# Side-chain swaps in a minibinder against a Streptomyces peptidoglycan binding protein

The surface that this minibinder covers on a Streptomyces peptidoglycan binding protein is a patch of β-strands bearing alanine, leucine and isoleucine. Loops add phenylalanine and tryptophan rings, and arginines place positive charge beside the nonpolar area. All structures and effects described here are computed predictions, not measurements, and real binding may differ.

Target sequence: MASTALAALAALLVTTPGSAAAAPRFASDGYGSSIAAARNADGRLELFGTDSTGGVWHRRQVSPGAGWTGWEKFDGSLTQVAAQTNADGRVELFGVDRTGGVWHRWQTYAGGGWTGWDKFDGALRP

Starting binder, 63 residues: SEKYTVEVEGKTYDVEVMPLDPELGLVIVVAERGDKVAALPMREEDVRKPEDLKKILEMFKLQ

The binder meets this surface mainly with its own strands. On strand 2, Glu16 hydrogen-bonds to and rests against target Trp68, Met18 touches target Leu47 and Trp68, and Leu20 lies on target Phe26. On strand 3, Ile28 meets target Ile35 and Trp71, Val30 covers target Leu47, and Glu32 forms a salt bridge with target Arg39. On strand 4, Val37 sits over target Ala37, Ala38 and Leu45, and Pro41 adjoins target Ile35.

Every swap is made in the binder, and each mutant is compared with the baseline, the best design up to that point.

## Mutant 1: E16R/L20Q

E16R/L20Q greatly reduces predicted binding. The model no longer places the binder reliably, so only the old contacts can be read. Arginine reverses the charge facing target Trp68, and glutamine brings a polar amide to the ring of target Phe26. Either could be responsible.

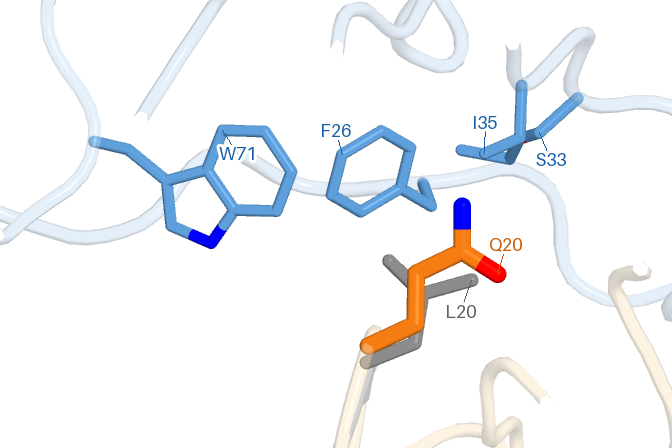
L20Q near target Phe26, Ile35 and Trp71, with the old side chain gray, the new one orange and target residues blue. In every panel, a dashed line is a polar contact in that particular model; a bond that most other predictions lack is treated as absent in the text.

## Mutant 2: E32M/V37K

E32M/V37K brings a large predicted loss, with no dependable arrangement of the complex. Methionine cannot keep the salt bridge to target Arg39, while lysine puts a charge where valine covered target Ala37, Ala38 and Leu45. Burying an unpaired charge is generally costly, so both swaps are suspect.

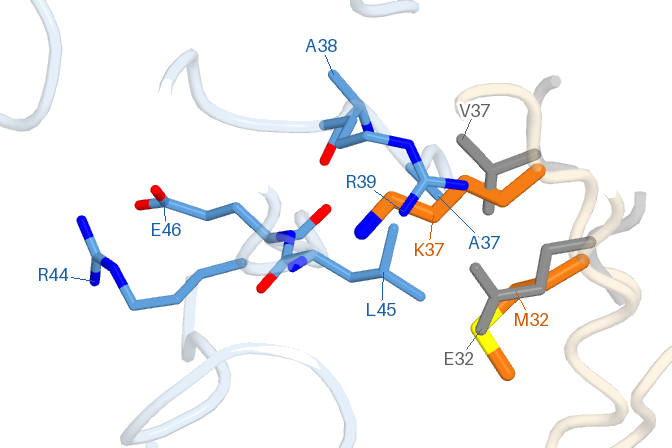
V37K and E32M beside target Ala37, Ala38, Arg39 and Leu45.

## Mutant 3: E16R/P41Y/D46E

With E16R/P41Y/D46E, predicted binding is sharply reduced and the binder's position becomes uncertain. Target Trp68 again loses its glutamate partner, and a bulky tyrosine replaces the compact proline against target Ile35. Binder Asp46, in helix 1, only grazed target Tyr31, making its conservative swap the least likely cause.

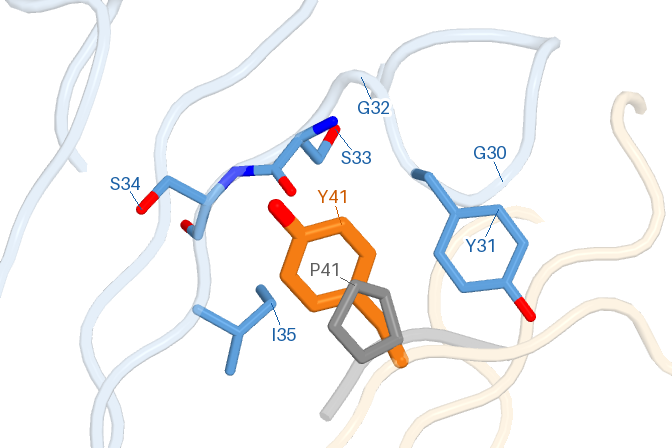
P41Y beside the target stretch from Gly30 to Ile35.

## Mutant 4: M18I/K36Q

M18I/K36Q improves predicted binding and becomes the baseline. Binder Ile18 keeps methionine's contact with target Trp68 but gives up target Leu47. On strand 4, Gln36 brushes target Arg39 as lysine did. The binder also shifts, bringing its Leu26 against target Phe26. A β-branched isoleucine suits a strand, and removing a positive charge near arginine may ease repulsion, but the two effects cannot be separated.

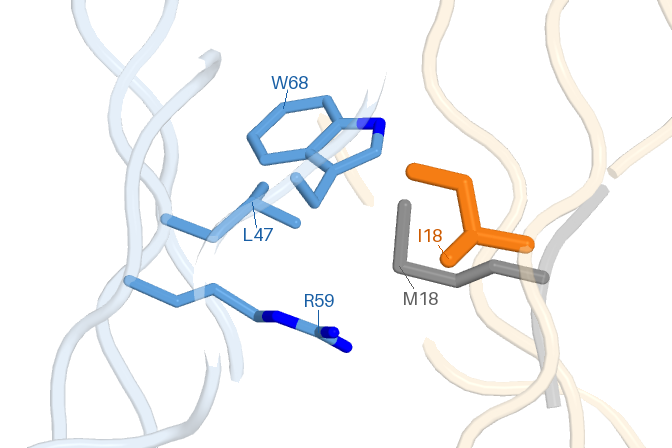
M18I with target Leu47, Arg59 and Trp68.

## Mutant 5: L20I/D21N

A large predicted loss follows L20I/D21N, and no reliable complex emerges. In the baseline, binder Leu20 touches target Phe26 and Trp71, and its strand neighbor Asp21 forms a salt bridge with target Arg25. Asparagine removes that charge pairing, while isoleucine branches closer to the backbone and may fit the rings less well.

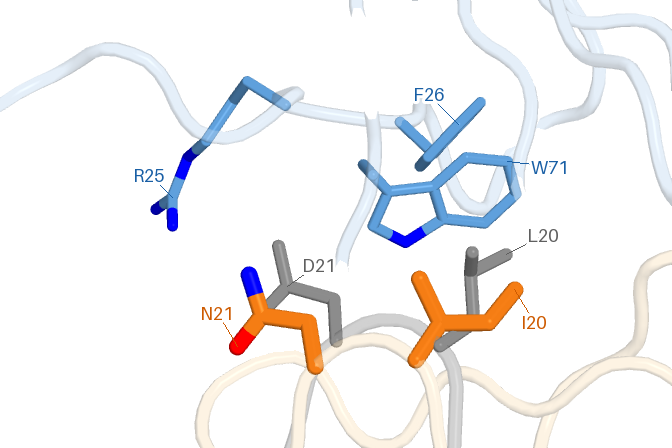
L20I and D21N near target Arg25, Phe26 and Trp71.

## Mutant 6: I18F/I28L/E32R

I18F/I28L/E32R strongly reduces predicted binding, leaving the new contacts unresolved. Phenylalanine adds bulk against target Trp68, and leucine reshapes the side chain nestled among target Ile35, Leu47 and Trp71. Arginine turns the attraction to target Arg39 into likely repulsion, the most evident chemical mismatch, though it is not tested alone.

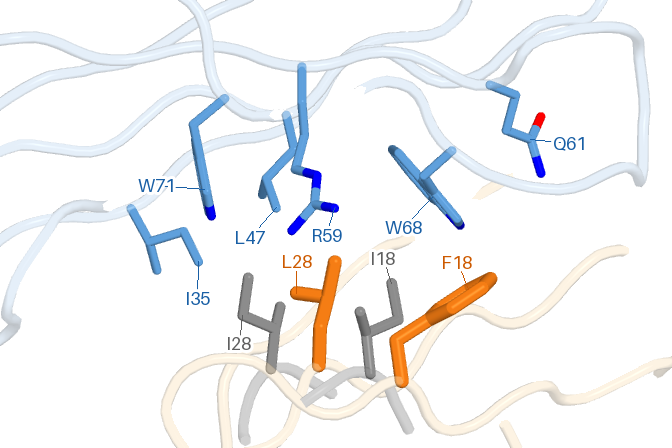
I28L and I18F among target Ile35, Leu47, Trp68 and Trp71.

## Mutant 7: K3S/L20I/L24A

For K3S/L20I/L24A, the predicted loss is large and the docking uncertain. Serine is probably too short for the hydrogen bond from binder Lys3, on strand 1, to the backbone of target Gly65. Alanine trims a loop leucine that only skimmed target Arg25 and Phe26. L20I recurs from mutant 5, which suggests, without proving, that shape matters beside target Phe26.

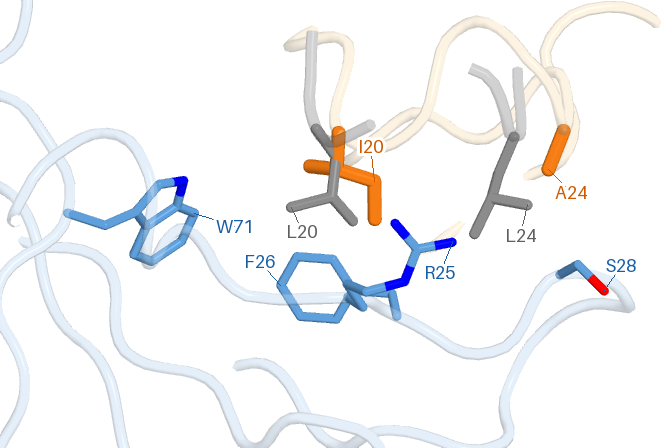
L20I and L24A with target Arg25, Phe26, Ser28 and Trp71.

## Mutant 8: E9D/L40S

E9D/L40S gives a large predicted gain, and both swaps join the baseline. Binder position 9, in a loop, has no lasting target contact with either acid. On strand 4, Leu40 had none either, and Ser40 only grazes target Ile35. These contacts do not explain the gain; an effect on the binder's own fold is possible.

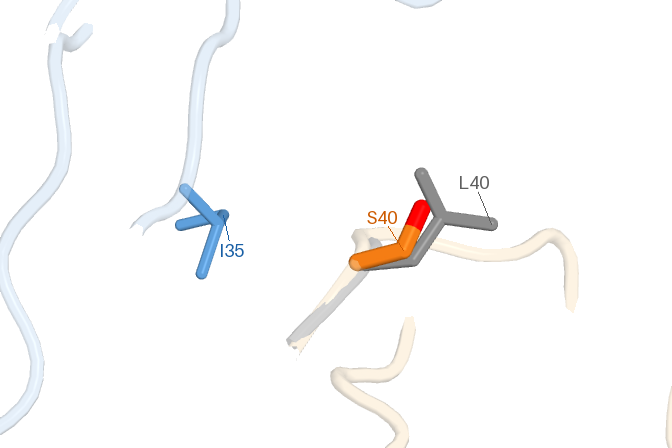
L40S beside target Ile35.

## Mutant 9: I18F/L20Q

Under I18F/L20Q, predicted binding is greatly reduced, and the binder finds no well-defined placement. Both swaps have appeared in other combinations with the same result. Phenylalanine may crowd target Trp68 where isoleucine fitted, and glutamine is probably a poorer partner than leucine for target Phe26.

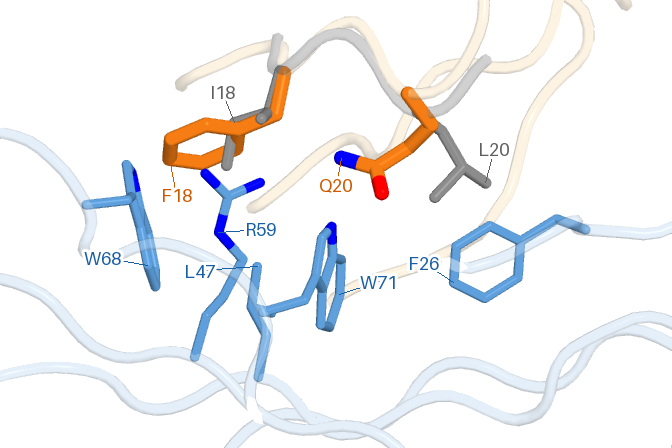
L20Q and I18F near target Phe26, Leu47, Trp68 and Trp71.

## Mutant 10: I18V/E32W

I18V/E32W produces a large predicted loss. Binder Val18 still lies against target Trp68, Trp32 retains the contact with target Leu45, and binder Leu26 gains one with target Gly30. The salt bridge to target Arg39, however, is gone. A large ring apparently cannot replace that charge pair, although the smaller valine may share the blame.

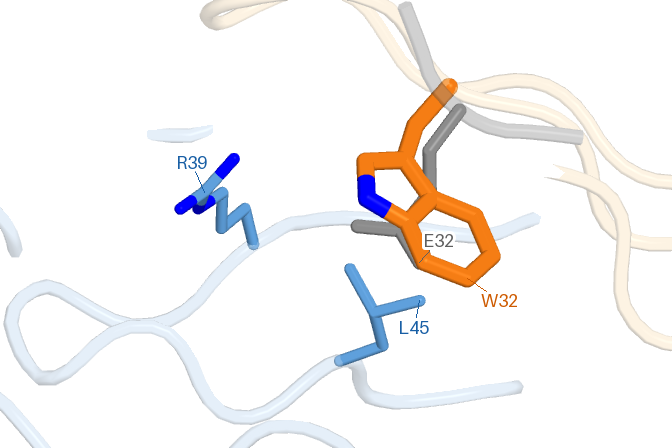
E32W with target Arg39 and Leu45.

## Mutant 11: E16Q/V37I

E16Q/V37I sharply reduces predicted binding. Binder Gln16 loses glutamate's hydrogen bond and close packing with target Trp68, merely brushing that ring and target Leu45 and Gln61. Binder Ile37 keeps valine's partners, but the backbone hydrogen bond from binder Gly34 to target Arg39 disappears. The neutral amide may be a weaker acceptor for the indole NH, and isoleucine's extra carbon may nudge the nearby loop.

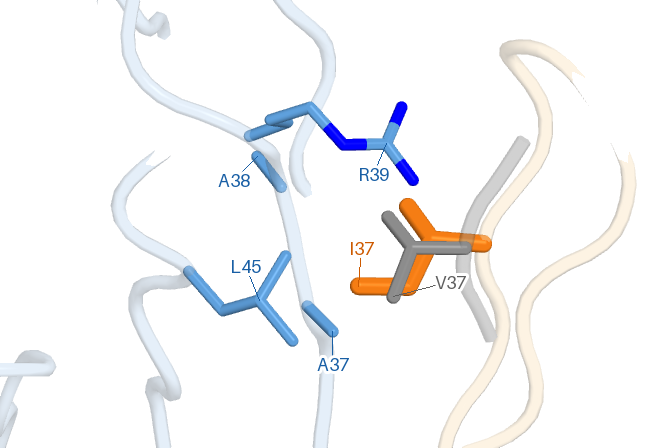
V37I against target Ala37, Ala38, Arg39 and Leu45.

## Mutant 12: Y4V/D35N/D46N

Y4V/D35N/D46N leaves predicted binding essentially unchanged, so the baseline stays. Binder positions 4, on strand 1, and 46, in helix 1, make no persistent target contact before or after. In the binder's loop, Asn35 touches target Arg39 as lightly as aspartate did. The binder shifts, but the swapped residues remain peripheral, consistent with the neutral result.

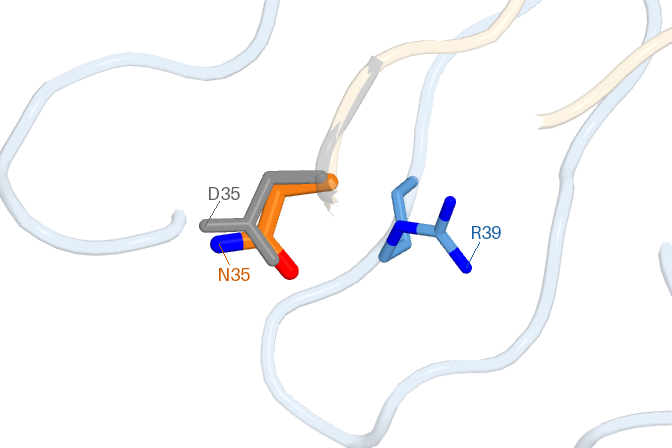
D35N near target Arg39.

## Mutant 13: Y4V/D35N/V47A

With Y4V/D35N/V47A, predicted binding is improved, and all three swaps carry forward. Binder Asn35 now makes a backbone hydrogen bond to target Arg39, and binder Leu20 gains contact with target Ile35. Binder positions 4 and 47, the latter in helix 1, stay clear of the interface. Since mutant 12 shares Y4V/D35N, the difference lies in adding V47A or keeping Asp46, presumably through an indirect effect on how the binder sits.

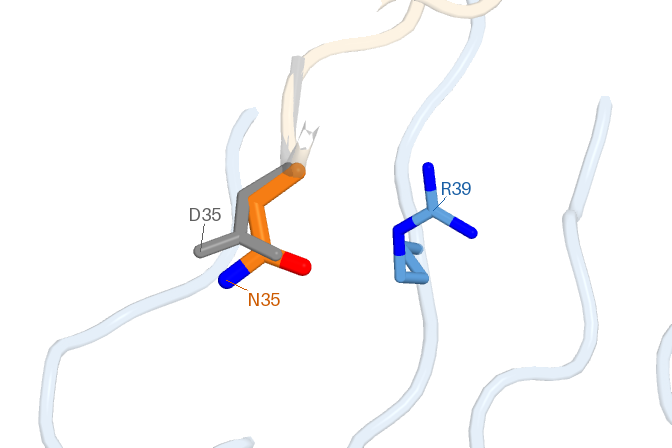
D35N alongside target Arg39.

## Mutant 14: S1Y/P19L

S1Y/P19L causes a large predicted loss. At the binder's tip, Tyr1 reaches target Leu12, whereas serine had no stable partner. On strand 2, Leu19 grazes target Arg59 as proline did. Binder Leu20, meanwhile, loses target Ile35. Replacing the adjacent proline may alter the strand's shape, and the added contact at the terminus evidently does not compensate.

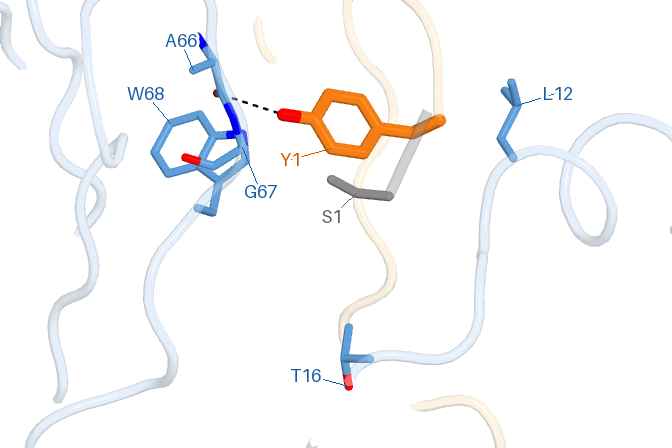
S1Y with target Leu12, Thr16 and Trp68.

## Mutant 15: I18M/I28T

I18M/I28T reduces predicted binding. The binder shifts, and its restored Met18 reaches target Leu47 as well as Trp68. Binder Thr28 only skims target Ile35 and Leu47, where isoleucine pressed against both and against Trp71. The smaller, polar threonine probably fills this nonpolar site poorly, though undoing M18I may also contribute.

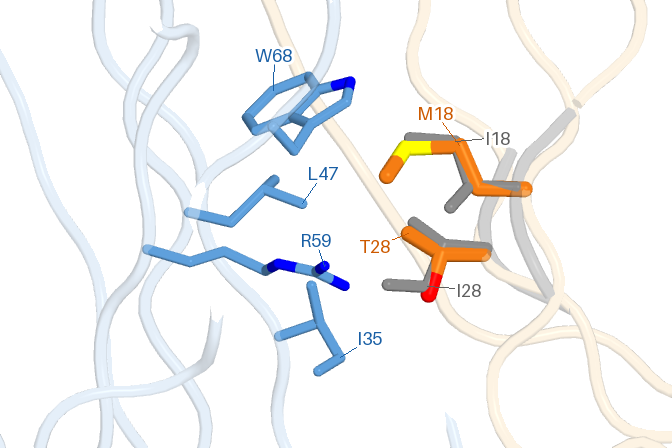
I18M and I28T among target Ile35, Leu47, Arg59 and Trp68.

## Mutant 16: L20F/P22R/A39G

L20F/P22R/A39G leads to a large predicted loss, without a trustworthy bound structure. Phenylalanine may be too bulky for leucine's place against target Phe26 and Ile35. Binder Pro22, in a loop, had no regular target contact, and Ala39, on strand 4, lightly touched target Ile35, Ala37 and Leu47. Removing proline and introducing glycine could both loosen the backbone.

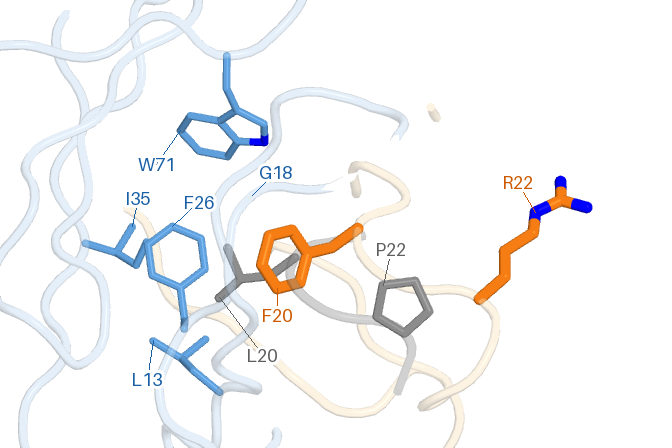
L20F and P22R near target Leu13, Phe26, Ile35 and Trp71.

## Mutant 17: V37E/A39S/P50N

After V37E/A39S/P50N, predicted binding is greatly reduced and the binder cannot be placed with confidence. Glutamate brings charge to valine's nonpolar site on target Ala37, Ala38 and Leu45, and serine adds polarity nearby. Binder Pro50, in helix 2, lay outside the interface. Together with mutant 2, this suggests that binder position 37 tolerates neither charge, though other swaps accompany both.

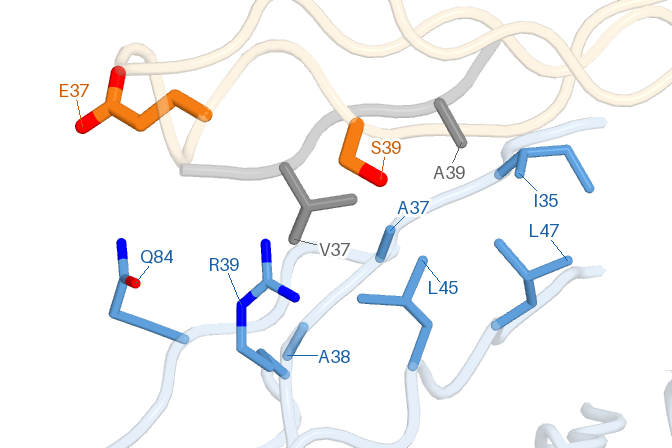
V37E and A39S over target Ile35, Ala37, Ala38, Leu45 and Leu47.

## Y4V/E9D/M18I/D35N/K36Q/L40S/V47A

The best design overall is mutant 13, which accumulates M18I/K36Q, E9D/L40S and Y4V/D35N/V47A. Its predicted binding is greatly improved over the start, and its interface is modelled with confidence.

Final sequence: SEKVTVEVDGKTYDVEVIPLDPELGLVIVVAERGNQVAASPMREEDARKPEDLKKILEMFKLQ

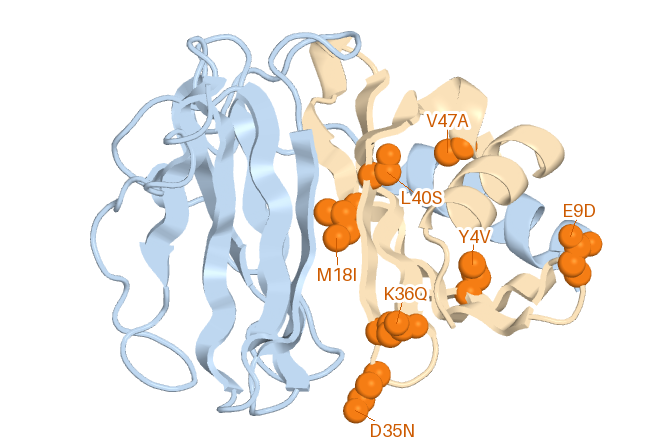
The whole final complex, with the target pale blue, the binder pale orange and side chains that differ from the start as orange spheres.

## What this target wants from a binder

The predictions favor a sheet presenting medium-sized aliphatic side chains. Binder Ile18 meets target Trp68, Leu20 spans target Phe26 and Ile35, Ile28 fits among target Ile35, Leu47 and Trp71, and Val37 covers target Ala37, Ala38 and Leu45. Binder Leu24, Val30 and Pro41 extend the cover to target Ala27, Leu47 and Ile35, respectively.

They also favor specific polar partners around this core: binder Glu16 for target Trp68, and binder Glu32 for target Arg39, supported by a backbone hydrogen bond at binder Asn35.

The predictions argue against losing either glutamate, placing charge at binder position 37, putting aromatic rings at 18 or 20, and changing shape or adding polarity at 20 or 28. Because swaps always come in groups, each of these rules is an inference. The predicted gains preserve the aliphatic core and both glutamates, and most of their swaps lie at the rim of the interface or beyond it.